Researcher: An exposed methionine, the second of an adjacent pair, marks this site on the HPr family phosphocarrier protein from Enterobacteriaceae. A helical minibinder of 76 residues sits against it.

The target is: MPTQISYTQDIILPNEHGLHARPATALVKLIKTFTSEIMISNLNGSGDNVNGRSMMKVVALGVKKGHCMRFTATGEDAQQAIETIAKEIENGLGE

The starting binder is: MTAEERFEERMVRYLDEIIRAKRALRRARERGRASRSLERDFERLERLLDEAFEKDSEDGIEDFDAIMRRFRRAVQ

Folding the sequences together gives this model.
């Protein structure tokens, strides 16, 4: 059986107005460029783990400025995915 | 503006509309005013948008504006 490779990182959202439509779209588009499964939870919310490819579920996390998101990536490009996502979130997802 | 950029801007607009609609639906629920048809219309809006983002395509999204108008009238 192949060894499953998983990488988890907690990332703070800096965006003044939270993960609203534009940064949420940028995040989901970025996630779709990787082959890994990427799961997201809002540690300051319910903690429910959602698929990062589902726009409506990502928005439903209700992530606000300063909230901590937990990303768990599984697959061959999981480490690169997490590192890239962290960098783009820290840079404000185009805001 | 490229076709890809136009598509992305439309998707962001639709998502903005759904975010506001969800807020309004939550208020209607809190006041006991969320009918079954209001809930079904919102679920349809969510499915249409998720499908568009999944497929990178507006195929099937043409009903979005009509359903959103009906939703807005009902949620007031």
């Amino acid at each position: 059986m192949p060894t499953q490779i998983s990488y988890t990182q907690d990332i703070i959202l800096p965006n003044e107005h939270g993960l609203h439509a534009r940064p949420a779209t940028a995040l989901v588009k970025l996630i779709k460029t990787f082959t890994s499964e990427i799961m997201i939870s809002n540690l300051n919310g319910s903690g429910d783990n959602v698929n990062g490819r589902s726009m409506m579920k990502v928005v439903a996390l209700g992530v606000k400025k300063g909230h901590c998101m937990r990303f768990t990536a599984t697959g061959e490009d999981a480490q690169q995915a997490i590192e890239t996502i962290a960098k783009e979130i820290e840079n404000g997802l185009g805001e | 503006m490229t076709a890809e950029e136009r598509f992305e801007e439309r998707m962001v607009r639709y998502l903005d509309e759904i975010i506001r609609a969800k807020r309004a639906l939550r208020r209607a629920r809190e006041r006991g005013r969320a009918s079954r048809s209001l809930e079904r219309d919102f679920e349809r809006l969510e499915r249409l948008l998720d499908e568009a983002f999944e497929k990178d395509s507006e195929d099937g999204i043409e009903d979005f504006d009509a359903i959103m108008r009906r939703f807005r009238r009902a949620v007031q």

Modeller: That is the target's Met56. Every structure and outcome here comes from prediction, with no measured affinity behind it. Each mutant is built on, and compared with, the best binder so far, the baseline.

Researcher: What about methionine in place of Ile19 and glutamate in place of Asp50? Ile19, on the first helix, touches target Ala21 and Val59. Asp50, on the second, lies against target Met56 and hydrogen-bonds to its backbone.

Modeller: The modelled interface improves, and both edits enter the baseline. Met19 keeps the old contacts and adds target His20. Glu50 hydrogen-bonds to target Ser54 and the backbone of both Met55 and Met56. Longer reach probably helps, though neither edit can be credited alone.

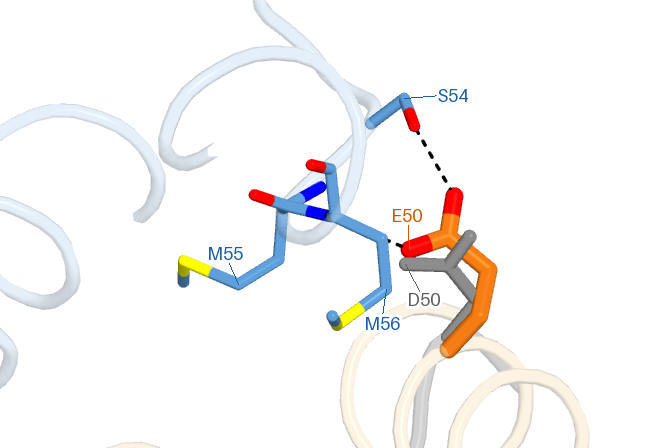
Glutamate in place of Asp50 beside target Ser54, Met55 and Met56, with the old side chain gray, the new one orange and target residues blue. Dashes in these pictures mark polar contacts in a single prediction; a bond that most other predictions lack is treated as absent in the text.

Researcher: And alanine in place of Val12, with valine in place of Ile67? Val12, on the first helix, meets target Ala21, Arg22 and Thr25. Ile67, on the third, has no lasting target contact.

Modeller: This mutant scores far below the baseline. Ala12 misses target Thr25, and binder Met19 loses target His20 and Ala21. Alanine may be too small, although the other edit could disturb the binder's own packing.

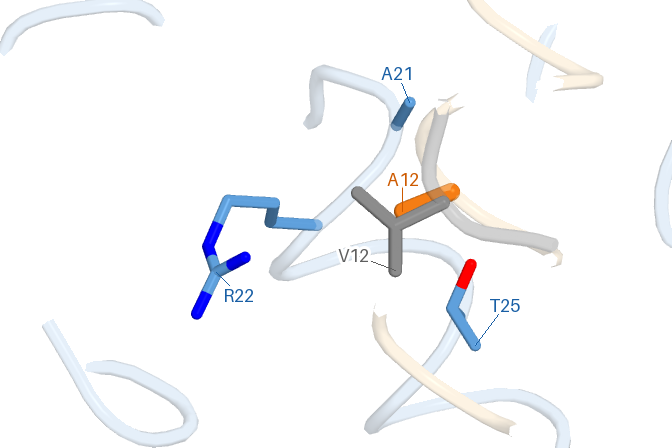
Alanine in place of Val12, with target Ala21, Arg22 and Thr25.

Researcher: On the first helix, Glu4 forms a salt bridge with target Lys29, and Leu15 rests against target Ala21, Met55 and Val59. What of glutamine in place of Glu4 and phenylalanine in place of Leu15?

Modeller: Predicted affinity is much lower. The salt bridge goes, and Phe15 touches target Met55 and Met56, leaving Ala21 and Val59. Binder Phe53 gains contacts while Val12 and Met19 lose some. The rigid ring may fit this hydrophobic patch poorly.

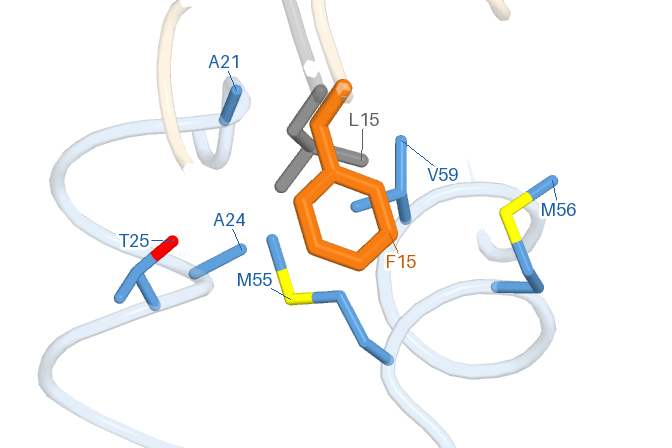
Phenylalanine in place of Leu15, near target Ala21, Met55, Met56 and Val59.

Researcher: Take arginine in place of Glu50 and valine in place of Phe53, both on the second helix. Glu50 bonds to target Ser54 through Met56. Phe53 touches target Met55, and its backbone hydrogen-bonds to target Lys32.

Modeller: The pair is predicted to be very harmful. Val53 keeps both interactions, but Arg50 has no stable partner, and binder Met19 loses target His20 and Ala21. Backbone amide groups suit a carboxylate acceptor, a role arginine is unlikely to fill.

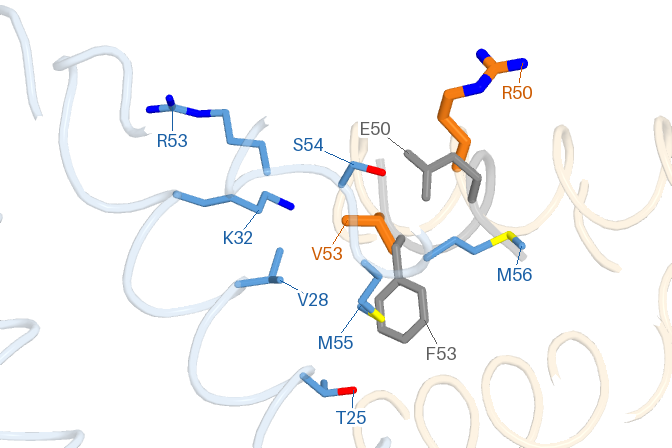
Arginine in place of Glu50 and valine in place of Phe53, near target Lys32, Ser54, Met55 and Met56.

Researcher: How about tyrosine in place of Val12 and valine in place of Met19? Val12 touches target Ala21, Arg22 and Thr25, and Met19 target His20, Ala21 and Val59.

Modeller: The modelled interface deteriorates sharply. Tyr12 keeps the same neighbours, but Val19 only grazes target Val59, and the salt bridge from binder Asp56 to target Lys32 is among the other losses. Valine may be too short, or tyrosine may displace the helix.

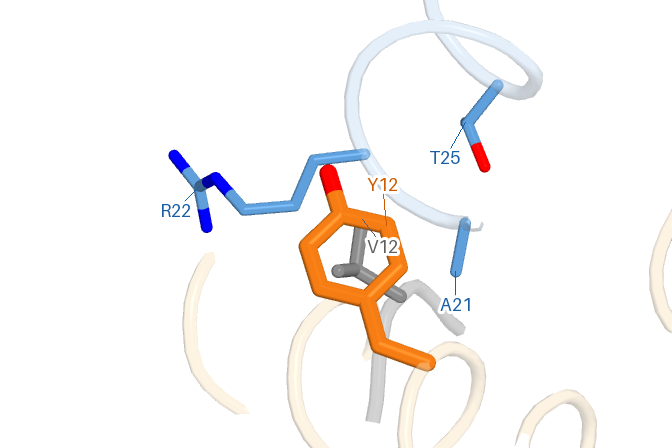
Tyrosine in place of Val12, with target Ala21, Arg22 and Thr25.

Researcher: Suppose phenylalanine in place of Leu15 comes with valine in place of Glu50. That changes the contact with target Ala21, Met55 and Val59, and the residue bonded to target Ser54 through Met56.

Modeller: That is predicted to weaken binding greatly. Phe15 again settles on the target's paired methionines, while Val50 just brushes target Met56 and makes no hydrogen bonds. Either change could account for the loss.

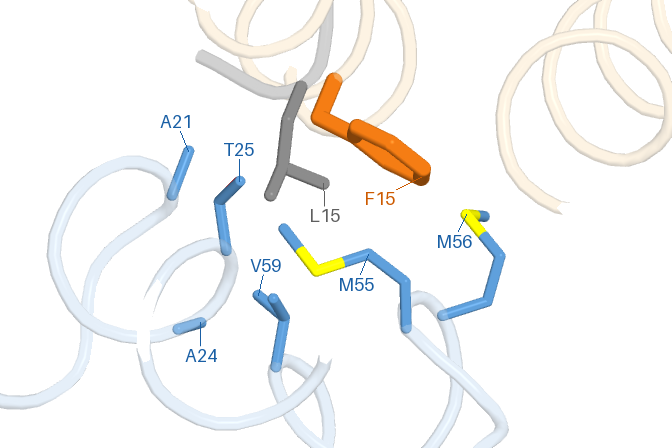
Phenylalanine in place of Leu15, among target Ala21, Met55, Met56 and Val59.

Researcher: What about tyrosine in place of Glu50 and lysine in place of Phe53, where the baseline holds target Ser54 through Met56, and Lys32?

Modeller: It scores far below the baseline. The binder cannot be placed reliably, so its contacts are unknown. Losing the carboxylate is a plausible cause.

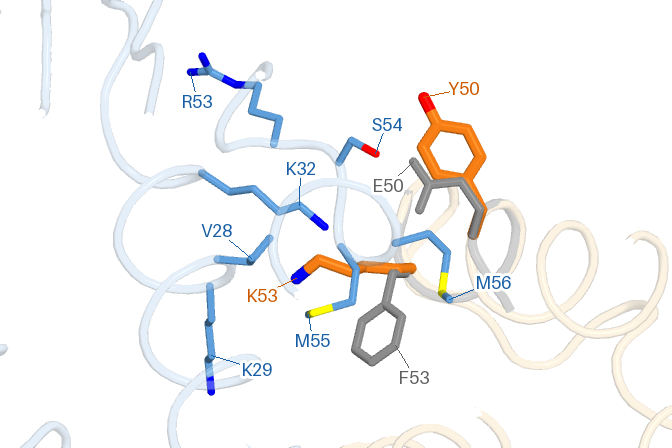
Tyrosine in place of Glu50 and lysine in place of Phe53, overlaid on the baseline pose near target Lys32, Ser54, Met55 and Met56.

Researcher: And asparagine in place of Met19, with phenylalanine in place of Glu50? Met19 covers target His20, Ala21 and Val59, and Glu50 target Ser54 through Met56.

Modeller: Predicted affinity is far lower, with no dependable arrangement of the complex. Presumably it is costly to remove a hydrophobic contact and a hydrogen-bond acceptor together.

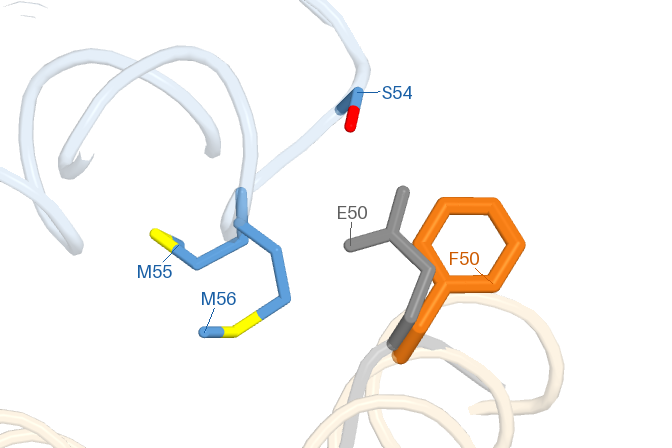
Phenylalanine in place of Glu50, overlaid on the baseline pose beside target Ser54, Met55 and Met56.

Researcher: Consider aspartate in place of both Met19 and Leu49. Met19 has those same partners, while Leu49, on the second helix, skims target Met56.

Modeller: These edits are predicted to be very harmful, and the binder's position becomes uncertain. Charges beside nonpolar surface probably shed water without gaining a partner.

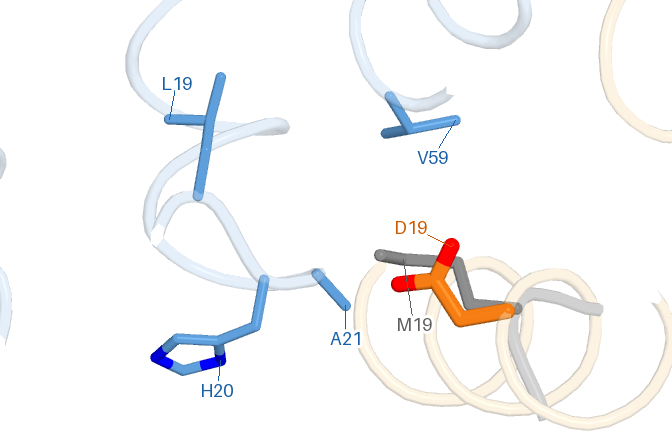
Aspartate in place of Met19, overlaid on the baseline pose near target His20, Ala21 and Val59.

Researcher: What of glutamine in place of Glu8 and tryptophan in place of Val12? Glu8 forms a salt bridge with target Lys29, a helical turn from where Val12 meets target Ala21, Arg22 and Thr25.

Modeller: The modelled interface deteriorates greatly. Trp12 keeps those neighbours and adds a hydrogen bond to target Thr25, but the Lys29 bridge from position 8 disappears. Binder Glu9 also loses target Arg22, and binder Leu15 loses target Met55. The large ring may push its neighbours away.

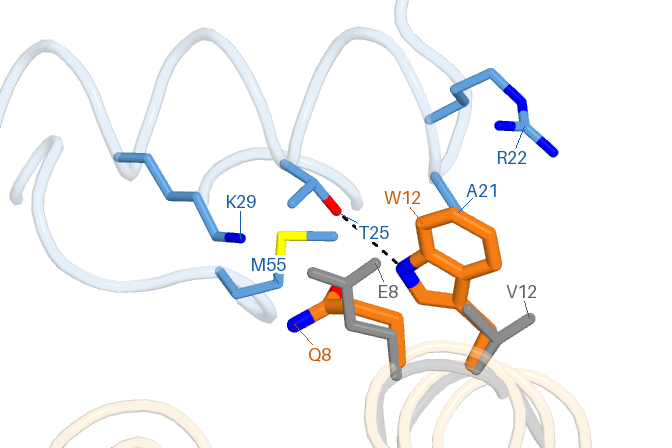
Tryptophan in place of Val12 and glutamine in place of Glu8 near target Arg22, Thr25 and Lys29, with the old binder overlaid on the new pose.

Researcher: And asparagine in place of Val12, on that same patch, with tryptophan in place of Asp16, which lightly touches target Ala21?

Modeller: The mutant scores far below the baseline and has no trustworthy placement. Polarity at 12 or bulk at 16 could be responsible.

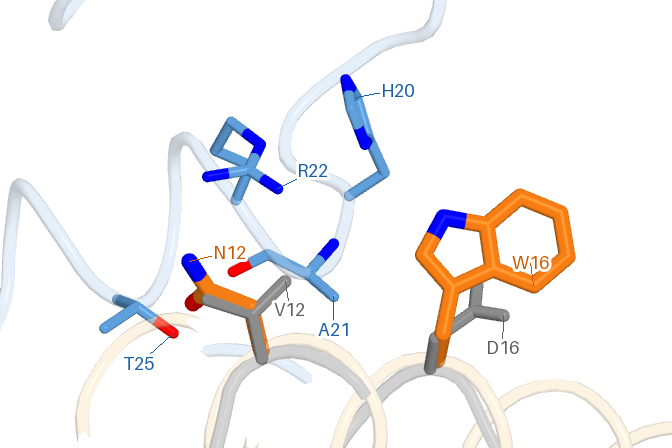
Asparagine in place of Val12 and tryptophan in place of Asp16, overlaid on the baseline pose near target His20, Ala21, Arg22 and Thr25.

Researcher: Still on the first helix, what about lysine in place of Met11 and leucine in place of Ile18? Met11 has no regular target partner, and Ile18 leans on target Met56.

Modeller: Predicted affinity is lower. Leu18 still touches target Met56, but binder Glu46 loses that contact, and binder Glu50 loses its hydrogen bond to target Ser54. Altered packing may shift the second helix.

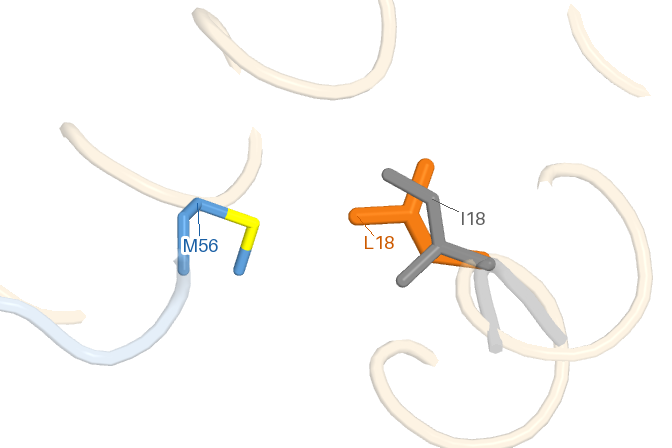
Leucine in place of Ile18, beside target Met56.

Researcher: What about valine in place of Ile18, against target Met56, with glutamate in place of Asp63, which sits on the third helix without a lasting target contact?

Modeller: This scores above the baseline and replaces it, so both edits carry forward. Val18 only grazes target Met56, Glu63 stays off the interface, and binder Met19 loses target His20. These contacts do not explain the gain.

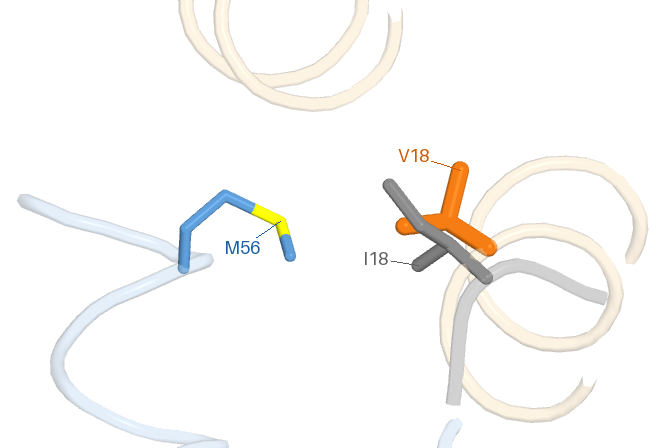
Valine in place of Ile18, beside target Met56.

Researcher: Take lysine in place of Glu9 and isoleucine in place of Glu46. Glu9 makes a salt bridge with target Arg22, and Glu46, on the second helix, now just brushes target Met56.

Modeller: The pair is predicted to weaken binding considerably. Ile46 sits more closely against target Met56, but Lys9 finds no partner. Putting a positive charge near target Arg22 is a likely cost.

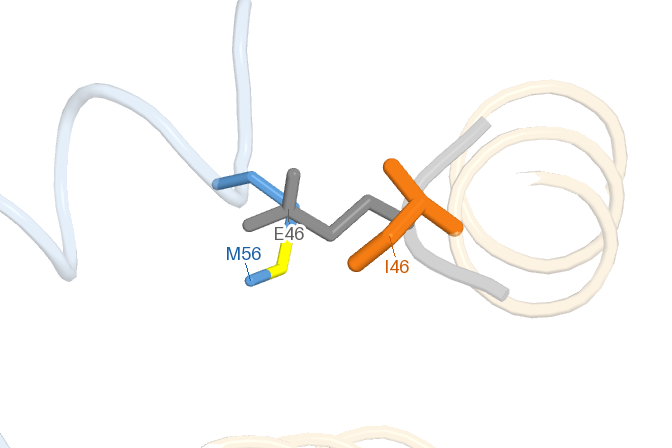
Isoleucine in place of Glu46, beside target Met56.

Researcher: And histidine in place of Met19, with valine in place of Glu46? Met19 now touches target Ala21 and Val59, and Glu46 skims target Met56.

Modeller: Predicted affinity is much lower, and the docking is too uncertain to read contacts from. A polar ring may suit that nonpolar patch less well than flexible methionine.

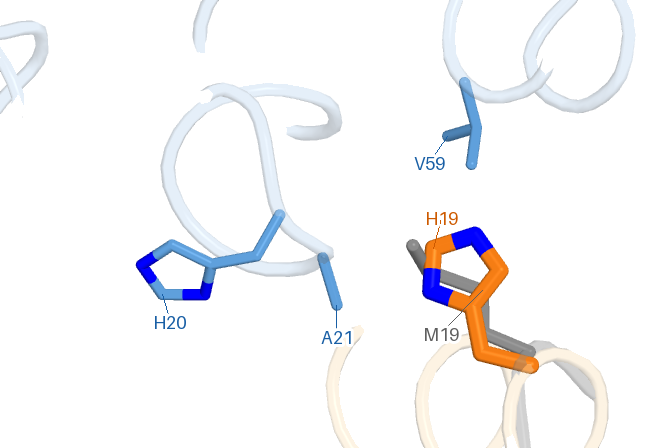
Histidine in place of Met19, with target His20, Ala21 and Val59.

Researcher: How about lysine in place of Glu46, at the edge of target Met56, and arginine in place of Ala66, a third-helix residue with no regular target contact?

Modeller: They are predicted to be harmful. Lys46 lies against target Met56, and Arg66 gains no partner. The contacts give no clear reason, though added positive charge may be unwelcome at a site bearing lysines and arginines.

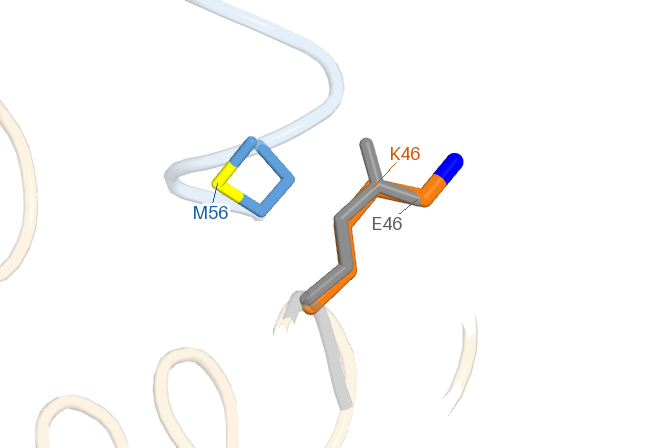
Lysine in place of Glu46, beside target Met56.

Researcher: What of phenylalanine in place of Val12 and lysine in place of Glu50? Val12 meets target Ala21, Arg22 and Thr25, and Glu50 bonds to target Ser54 through Met56.

Modeller: The mutant scores far below the baseline, without a reliable bound arrangement. Crowding at 12 and loss of the acceptor at 50 may both contribute.

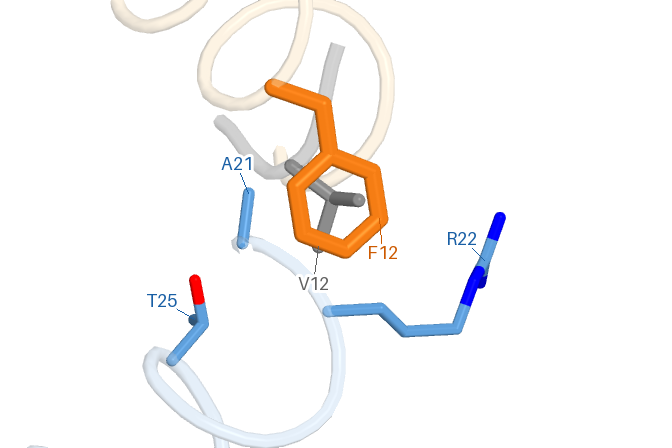
Phenylalanine in place of Val12, with target Ala21, Arg22 and Thr25.

Researcher: And glutamine in place of Glu4, with glycine in place of Glu54 on the second helix? In this baseline they only brush target Lys29 and Lys32, respectively.

Modeller: The modelled interface deteriorates. Gln4 drifts from target Lys29, while Gly54 stays marginally in touch with target Lys32. Such small contact changes explain little, but lost negative charge or glycine's tendency to loosen helices might matter.

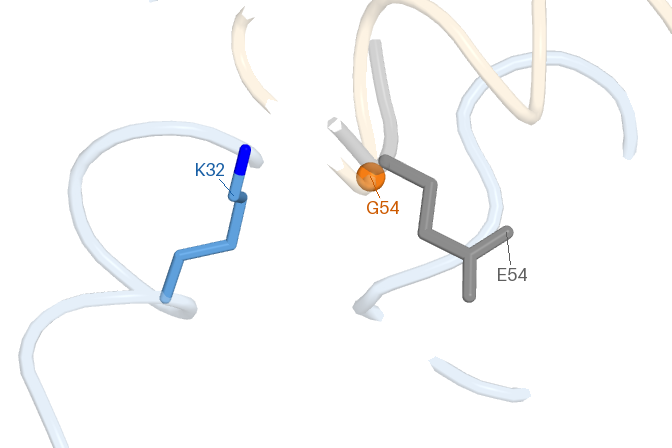
Glycine in place of Glu54, beside target Lys32.

Researcher: Which design comes out best overall?

Modeller: The current baseline, which scores far above the start and has a confidently predicted interface. It carries valine in place of Ile18, methionine in place of Ile19, glutamate in place of Asp50 and glutamate in place of Asp63.

Its sequence is: MTAEERFEERMVRYLDEVMRAKRALRRARERGRASRSLERDFERLERLLEEAFEKDSEDGIEEFDAIMRRFRRAVQ

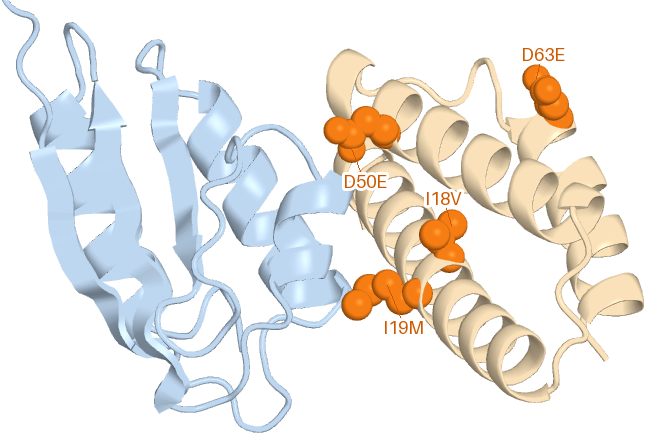
The whole final complex, with the target pale blue, the binder pale orange and side chains that differ from the start as orange spheres.

Researcher: So what does this target want from a binder?

Modeller: The predictions favor a hydrophobic centre of moderately sized side chains. On the binder's first helix, that means compact Val12 against target Ala21, Arg22 and Thr25, Leu15 among target Ala21, Met55, Met56 and Val59, and flexible Met19 across target Ala21 and Val59. On the second, Leu49 and Phe53 cover target Met56 and Met55, while the carboxylate of Glu50 reaches target Ser54 and the backbone of both methionines. Around the rim, acidic Glu8, Glu9 and Asp56 on the binder pair with target Lys29, Arg22 and Lys32, respectively.

Because the edits come in pairs, preferences at single positions remain inferences. With that caution, the predictions favor avoiding aromatic rings at binder positions 12 and 15, alanine or asparagine at 12, short or polar residues at 19, replacements for glutamate at 50, and removal of the negative charges around the rim.